Scientist: The target is a bacterial PqqD family protein: MTGTLSLRSTVVAGEGQVSSDIGGEVAILDLKAGTYYGLEGIGARVWELIQQPRRVCEIRDALLEEYEVEPGRCERDLLALFRRMSDEGLVEIRN

The starting nanobody, numbered sequentially along its chain, is: QVQLVESGGGLVQPGRSLRLSCAASGYTVSDAYNAWYRQAPGKQRELVASIDTLSYRKYADSVKGRFTISRDNGKNTVYLQMNSLKPEDTAVYYCNVQEFRYWGQGTQVTVSS

Computed backbone of the complex, before any changes:
Amino acid sequence: MTGTLSLRSTVVAGEGQVSSDIGGEVAILDLKAGTYYGLEGIGARVWELIQQPRRVCEIRDALLEEYEVEPGRCERDLLALFRRMSDEGLVEIRN
Amino acid sequence: QVQLVESGGGLVQPGRSLRLSCAASGYTVSDAYNAWYRQAPGKQRELVASIDTLSYRKYADSVKGRFTISRDNGKNTVYLQMNSLKPEDTAVYYCNVQEFRYWGQGTQVTVSS
């Protein structure tokens, strides 16, 4: 995994998990660890967007267009989310 | 001033449900990383469930499919819905806000026949 996560970074969902979307909620099962994760709302949309490699700034711009959120908060929350997901092995970050 | 007030613990039979509540003041629950931890006698405190500002939820393997973390922004409250309770779930449950390093007082959950 690479070091610094930024708006220029590219993020994609990692391998080794399965996910499903049921009624707008996303469930993710890490096949090796058995750990369970859930996403809804904006988080579920983010997961959909990173099924293909995407830059964080592109994800931010899509969310700002689709949701009524403050840009600075959106950036902060999005970077925090990806940092957590990367630490948990759910995403790959490419710089 | 940040305060966390936990409630909803008690003594229940295996297979039953409880809902824990963490009423927060001094911050907005949707702006923070909220978590539930538990500590059984003689064990270290362990993460049970967490929810971030984008509703990214994580659950310990031992509770997956049985527990759900949620929040109600209107009541500024974080919940832990605990279904299909087992004796192994017996512990003191603590609410936590990572950004402020605040902990609630804990609420006892005892699952016994």
């Amino acid at each position: 995994m690479t070091g610094t996560l930024s708006l220029r970074s590219t993020v994609v969902a990692g391998e080794g998990q399965v996910s499903s979307d049921i009624g707008g909620e996303v469930a993710i099962l890490d096949l090796k660890a058995g750990t369970y994760y859930g996403l809804e709302g904006i988080g579920a949309r983010v997961w959909e967007l990173i099924q293909q490699p995407r830059r964080v700034c592109e994800i931010r711009d899509a969310l700002l267009e689709e949701y009524e959120v403050e840009p600075g908060r959106c950036e902060r929350d999005l970077l925090a989310l990806f940092r957590r997901m990367s630490d948990e092995g759910l995403v790959e970050i490419r710089n | 001033q940040v305060q966390l007030v936990e409630s909803g613990g008690g003594l229940v039979q295996p297979g039953r449900s409880l809902r824990l509540s963490c009423a927060a003041s001094g911050y907005t629950v949707s702006d923070a990383y909220n978590a539930w931890y538990r500590q059984a006698p003689g064990k270290q405190r362990e993460l049970v469930a967490s929810i971030d500002t984008l509703s990214y939820r994580k659950y310990a393997d031992s509770v997956k499919g049985r527990f759900t973390i949620s929040r109600d922004n209107g009541k500024n409250t974080v919940y832990l819905q605990m279904n299909s309770l087992k004796p192994e779930d017996t512990a003191v449950y603590y609410c936590n806000v990572q950004e402020f390093r605040y902990w609630g007082q804990g609420t006892q959950v005892t699952v016994s026949s």

All structures and binding effects here are computed estimates that no experiment has checked.

What happens when the binder takes Tyr33Arg, Thr53Ala and Tyr56Met?

Colleague: Predicted binding is much weaker. In the parent sequence, Tyr33 in CDR1 rests against target Arg84. In CDR2, Thr53 hydrogen-bonds to target Asp77, and Tyr56 fills a largely hydrophobic target patch including Tyr37, Leu39, Leu81, Met85 and Leu90. The mutant has no reliable modelled placement, and the blame cannot be divided among its edits.

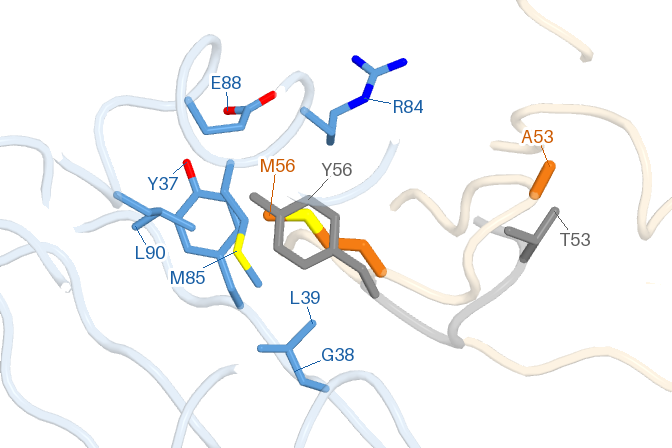
Binder edits Tyr56Met and Thr53Ala near target Tyr37, Leu39 and Met85, with old side chains gray, new ones orange and target residues blue. Throughout, dashed lines are the polar contacts of just the one model drawn; the text counts only contacts that most of the models share.

Scientist: What about Asp31Asn, Tyr33Pro and Leu54Val?

Colleague: They are expected to reduce affinity sharply. Binder Asp31 normally forms a salt bridge with target Arg73, while binder Leu54 nestles against target Ile42, Asp77 and Leu81. The new contacts are uncertain, but losing a charge, constraining CDR1 with proline and shortening the leucine could each contribute.

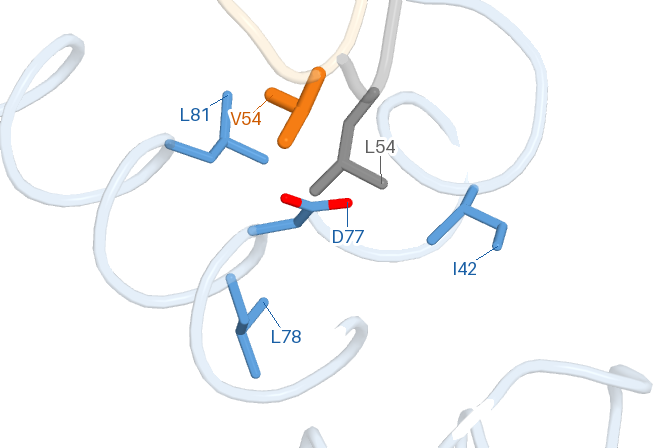
Binder edit Leu54Val with target Ile42, Asp77, Leu78 and Leu81.

Scientist: And Tyr33Asn alone?

Colleague: The modelled interaction gets much weaker, with no dependable bound arrangement. The tyrosine ring offers a broad surface to target Arg84, and asparagine may be too short to replace that contact.

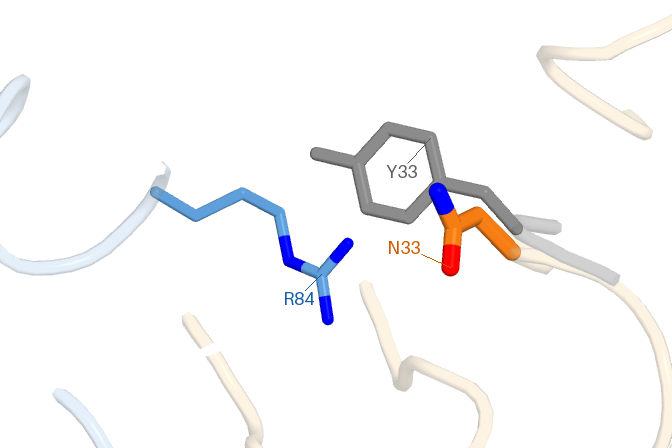
Binder edit Tyr33Asn beside target Arg84.

Scientist: How does Thr53Lys fare?

Colleague: It is predicted to weaken binding greatly. Lysine might seem a natural partner for the target's acidic Asp77, but no convincing complex emerges. The compact threonine already hydrogen-bonds to that residue, so a long, flexible side chain may simply not fit.

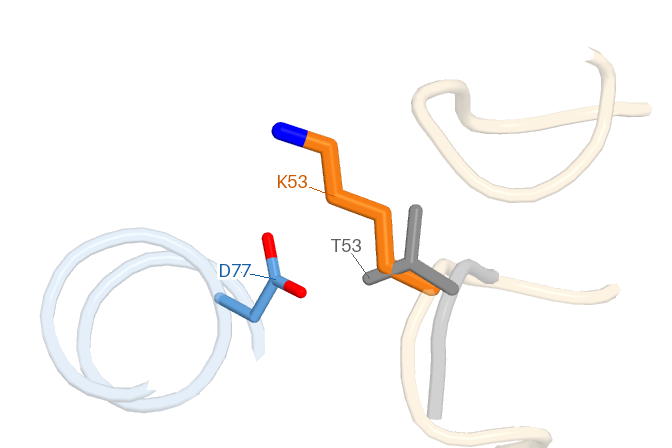
Binder edit Thr53Lys beside target Asp77.

Scientist: Suppose Thr53Lys comes with Asp31Trp and Tyr59Phe.

Colleague: Predicted binding is far weaker than for the parent sequence, and the binder's position is unresolved. Tryptophan cannot keep the salt bridge to target Arg73, whereas phenylalanine could in principle preserve binder Tyr59's contact with target Tyr36. Since Thr53Lys is so damaging alone, this says little about its companions.

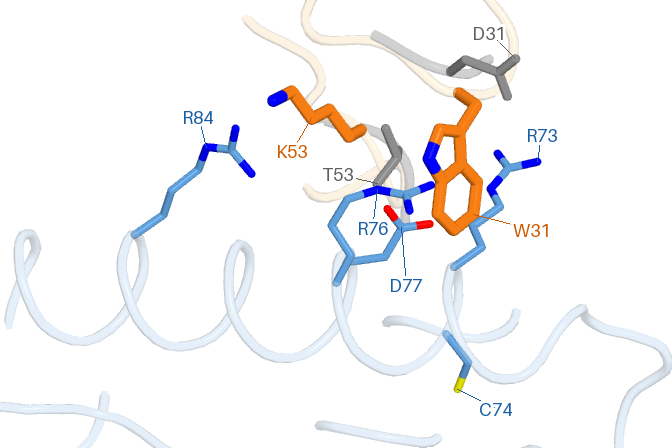
Binder edits Asp31Trp and Thr53Lys, overlaid on the parent pose, with target Arg73, Arg76 and Asp77.

Scientist: What does Asp31Leu do by itself?

Colleague: It is expected to reduce affinity. Leucine branches much as aspartate does but has no charge to pair with target Arg73. Although the mutant cannot be placed with confidence, the result suggests that this CDR1 salt bridge is useful.

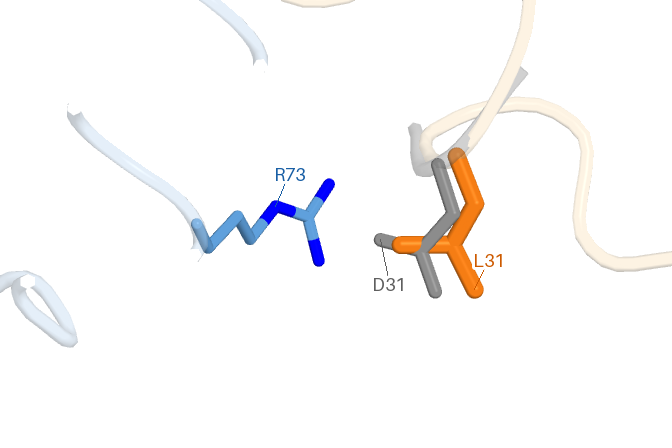
Binder edit Asp31Leu beside target Arg73.

Scientist: How about Tyr33Gln with Tyr56Phe?

Colleague: The modelled interaction gets stronger, and both edits enter the parent sequence. Binder Gln33 still lies against target Arg84 and adds a hydrogen bond to it, perhaps because it reaches farther than asparagine. Binder Phe56 gives up the tyrosine's hydrogen bond to target Glu88 but stays in the hydrophobic patch and also touches Arg84. That patch may prefer a ring without a hydroxyl, though either edit could account for the gain.

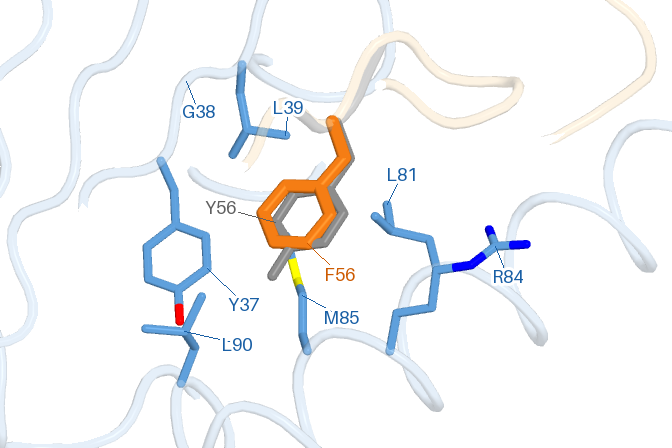
Binder edit Tyr56Phe among target Tyr37, Leu39, Leu81, Arg84, Met85 and Leu90.

Scientist: What follows from Ser30Tyr, Lys58Val and Tyr59Val?

Colleague: Predicted binding is much weaker. In the parent sequence, Ser30 makes a backbone hydrogen bond with target Arg73, Lys58 lies along target Thr35 and Tyr37 and pairs with Glu88, and Tyr59 leans on target Tyr36. The mutant's geometry is unclear, but two short valines would probably sacrifice both the charge pair and much of that packing.

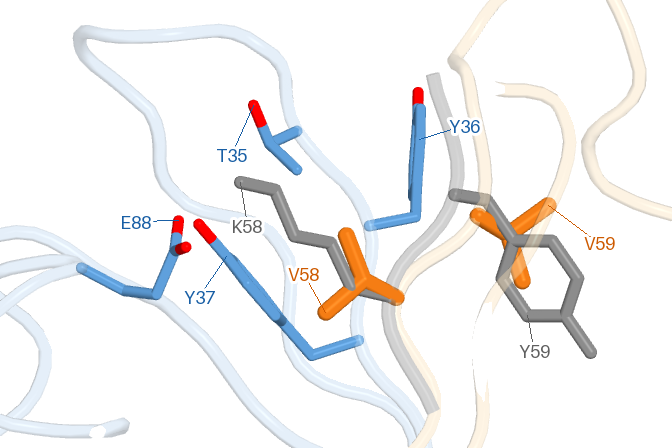
Binder edits Lys58Val and Tyr59Val with target Thr35, Tyr36, Tyr37 and Glu88.

Scientist: And Asn34Met, Tyr59Phe and Arg101Asp?

Colleague: This set is expected to enhance affinity, so all three edits carry forward. Binder Phe59 keeps the backbone hydrogen bond and packing with target Tyr36, suggesting that the hydroxyl is dispensable. Binder positions 34 in CDR1 and 101 in CDR3 have no persistent target contact before or after. Binder Arg57 gains packing against target Glu40, but the contacts do not clearly explain the improvement.

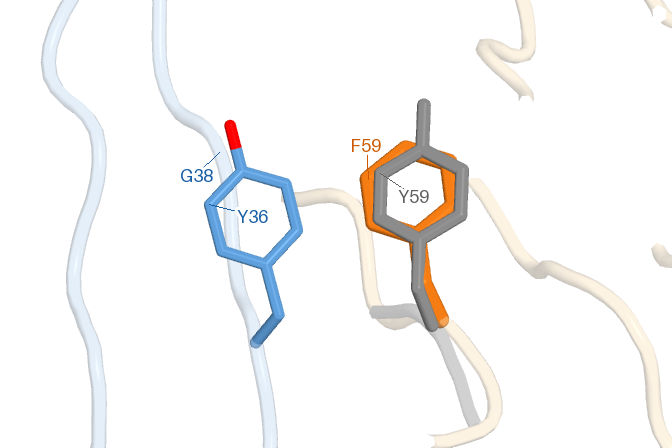
Binder edit Tyr59Phe with target Tyr36 and Gly38.

Scientist: What is the effect of Phe56Leu, Phe59Tyr and Glu99Ile?

Colleague: Together they are predicted to weaken binding severely, leaving no trustworthy bound structure. Leucine probably fills the hydrophobic patch less fully than the ring, and isoleucine cannot reproduce the salt bridge from Glu99, in the binder's CDR3, to target Arg84. Those seem likelier causes than restoring Tyr59, which makes the same contacts as Phe59 in earlier designs.

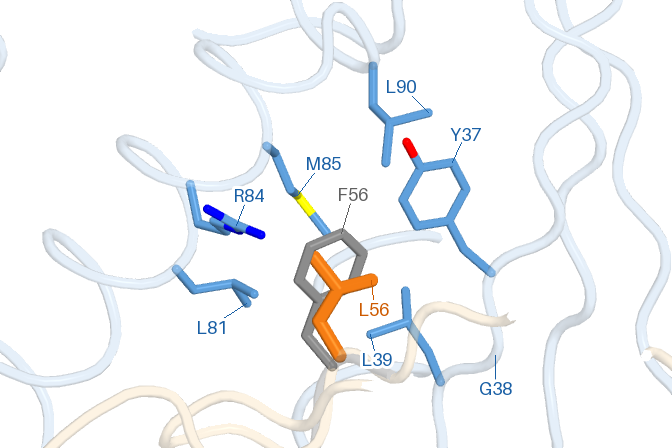
Binder edit Phe56Leu among target Tyr37, Leu39, Leu81 and Met85.

Scientist: What about Ser30Gly, Phe56Tyr and Arg57Tyr?

Colleague: The modelled interaction gets far weaker. Binder Gly30 retains the backbone bond to target Arg73, while binder Tyr56 stays in the patch but loses touch with Arg84. Binder Tyr57 keeps the backbone bond to target Gly38 and trades the salt bridge with Glu40 for a hydrogen bond to Glu25 and contact with Leu39. New backbone bonds even appear nearby, so the contacts explain the loss poorly. Returning a hydroxyl to the hydrophobic patch may be one cost.

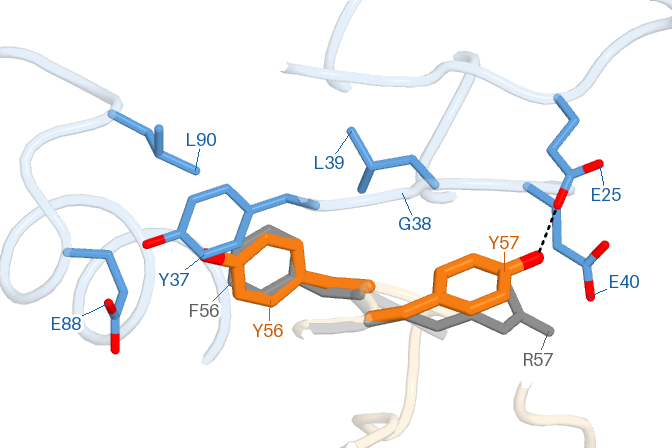
Binder edits Phe56Tyr and Arg57Tyr with target Glu25, Tyr37, Gly38, Leu39 and Glu40.

Scientist: And Phe56Pro with Arg57Ile?

Colleague: A large drop in affinity is expected, and the mutant finds no well-defined placement. Proline removes the ring from the patch and may distort the neighboring backbone, where binder residue 57 bonds to target Gly38. Isoleucine also removes the charge that pairs with target Glu40, but its share is unknown.

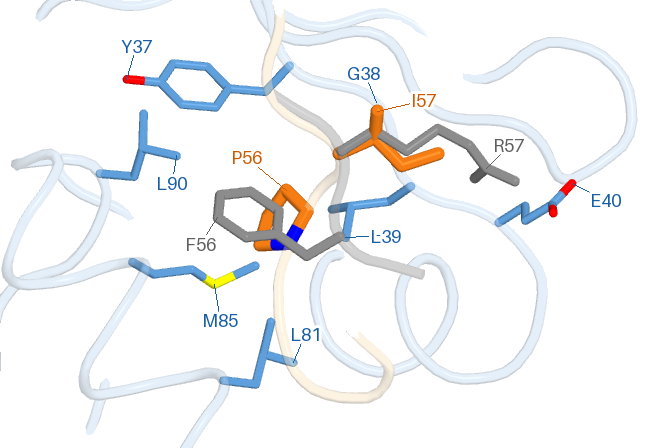
Binder edits Phe56Pro and Arg57Ile, overlaid on the parent pose, with target Gly38, Leu39, Glu40 and Leu81.

Scientist: What does Leu54Pro do?

Colleague: Predicted binding becomes much weaker. Where leucine touches target Ile42, Asp77 and Leu81, proline reaches only Leu81. Hydrogen bonds from binder Ser30, Thr53 and Lys64 to target Arg73, Asp77 and Gly34, respectively, also vanish. This suggests that the leucine helps seat the whole binder against the target's helices.

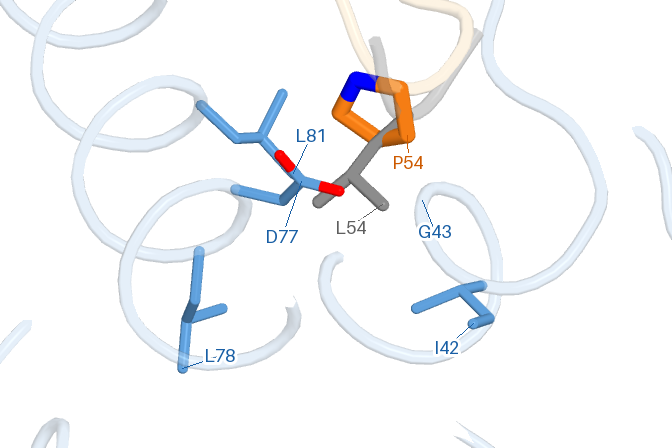
Binder edit Leu54Pro with target Ile42, Gly43, Asp77 and Leu81.

Scientist: How do Ser30Ile and Leu54Gln fare?

Colleague: They are predicted to weaken binding substantially. Binder Ile30 loses the hold on target Arg73, and binder Gln54 touches only Asp77, plausibly because a polar amide suits target Ile42 and Leu81 poorly. The binder's Asp31 salt bridge, Thr53 hydrogen bond and Asp52 packing go too, so the disruption again spreads beyond the edited sites.

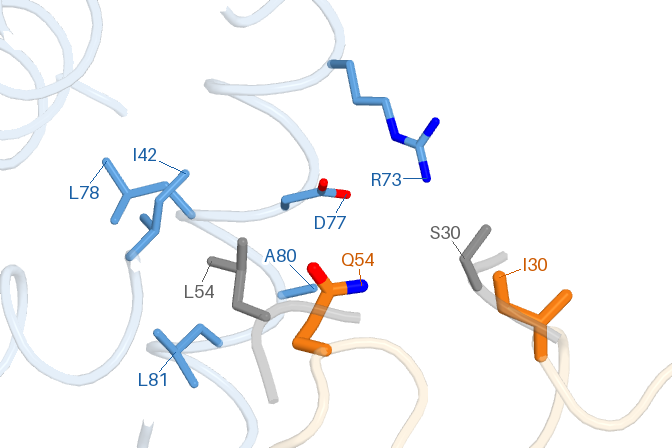
Binder edits Leu54Gln and Ser30Ile with target Ile42, Arg73, Asp77 and Leu81.

Scientist: What about Arg57Met?

Colleague: Predicted binding is stronger, and the edit joins the parent sequence. Methionine gives up the salt bridge to target Glu40, yet keeps the backbone bond to Gly38, still lies against Gly38 and Glu40, and adds contact with Leu39. Binder Leu54 also gains a backbone bond to target Gly43, and binder Ser55 settles against Glu40. A flexible nonpolar chain apparently allows a closer fit that outweighs the lost charge pair.

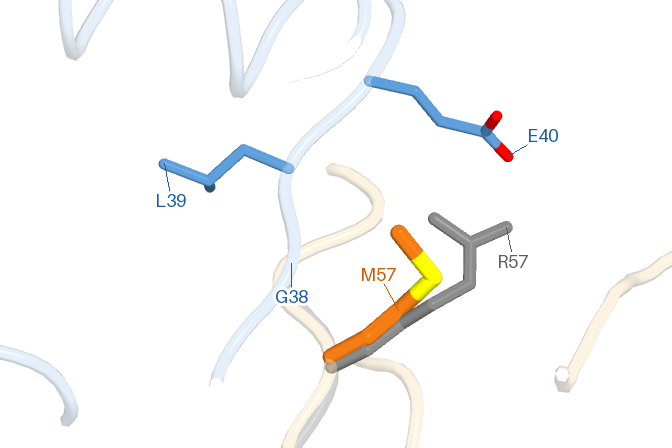
Binder edit Arg57Met with target Gly38, Leu39 and Glu40.

Scientist: And Asp52Glu with Glu99Val?

Colleague: The modelled interaction gets weaker. Binder Glu52 preserves the aspartate's packing and salt bridge with target Arg84, but Val99 loses its link to that arginine, as does binder Gln33. The binder's Ser30 backbone bond disappears as well. The longer acid may disturb its neighbors, or the missing CDR3 charge may matter more.

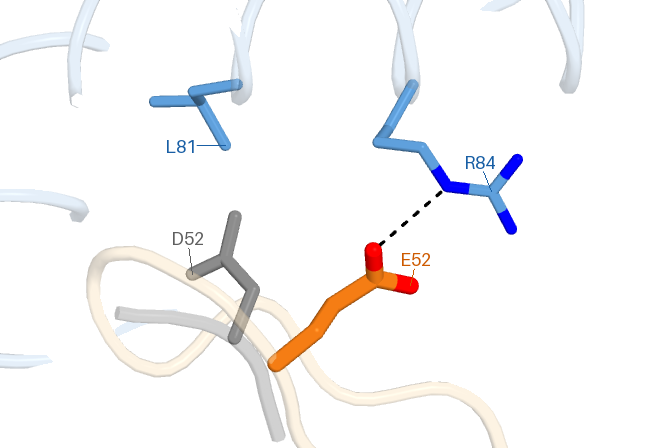
Binder edit Asp52Glu with target Leu81 and Arg84.

Scientist: What happens with Asp52Pro?

Colleague: It is expected to reduce affinity greatly. No reliable complex shows the new contacts, but proline cannot form the salt bridge to target Arg84 and may also reshape CDR2.

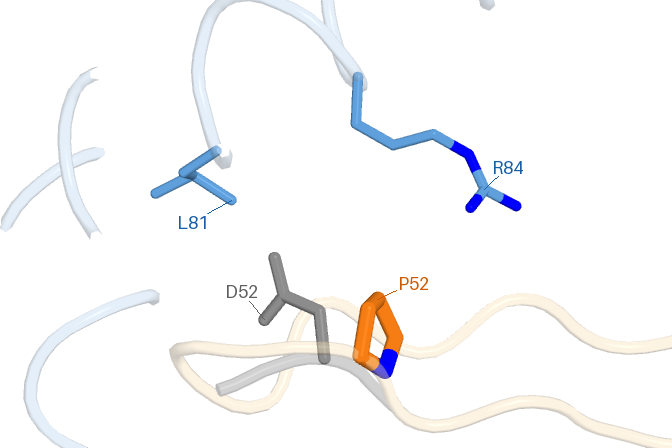
Binder edit Asp52Pro with target Leu81 and Arg84.

Scientist: Which design comes out best overall?

Colleague: The one carrying Tyr33Gln, Asn34Met, Tyr56Phe, Arg57Met, Tyr59Phe and Arg101Asp. Its predicted binding is far stronger than the starting nanobody's, and its interface is modelled with confidence. Its sequence is: QVQLVESGGGLVQPGRSLRLSCAASGYTVSDAQMAWYRQAPGKQRELVASIDTLSFMKFADSVKGRFTISRDNGKNTVYLQMNSLKPEDTAVYYCNVQEFDYWGQGTQVTVSS

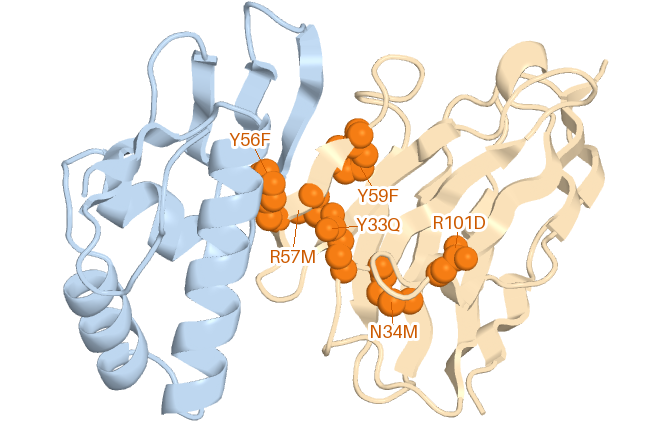
The final complex, with the target pale blue, the binder pale orange and side chains that differ from the start as orange spheres.

Scientist: So what does this target want from a binder?

Colleague: The predictions favor an interface built on CDR2, whose backbone pairs with target Tyr36, Gly38, Glu40 and Gly43. On the binder, they favor hydrophobic Leu54 against the helices, Phe56 in the hydrophobic patch, flexible nonpolar Met57 along the strand and an aromatic ring at 59. Of the retained edits, only Arg57Met shows its benefit in isolation.

Around that core, they favor matched polar partners: binder Asp31 for target Arg73, compact Thr53 for target Asp77, Lys58 for target Glu88, and Gln33, Asp52 and Glu99 around target Arg84. They disfavor proline at binder positions 52 and 54, lysine at 53, asparagine at 33 and leucine at 31. Less directly, the combined edits argue against a polar residue at 54, losing the rings at 56 and 59, or removing the charges at 58 and 99.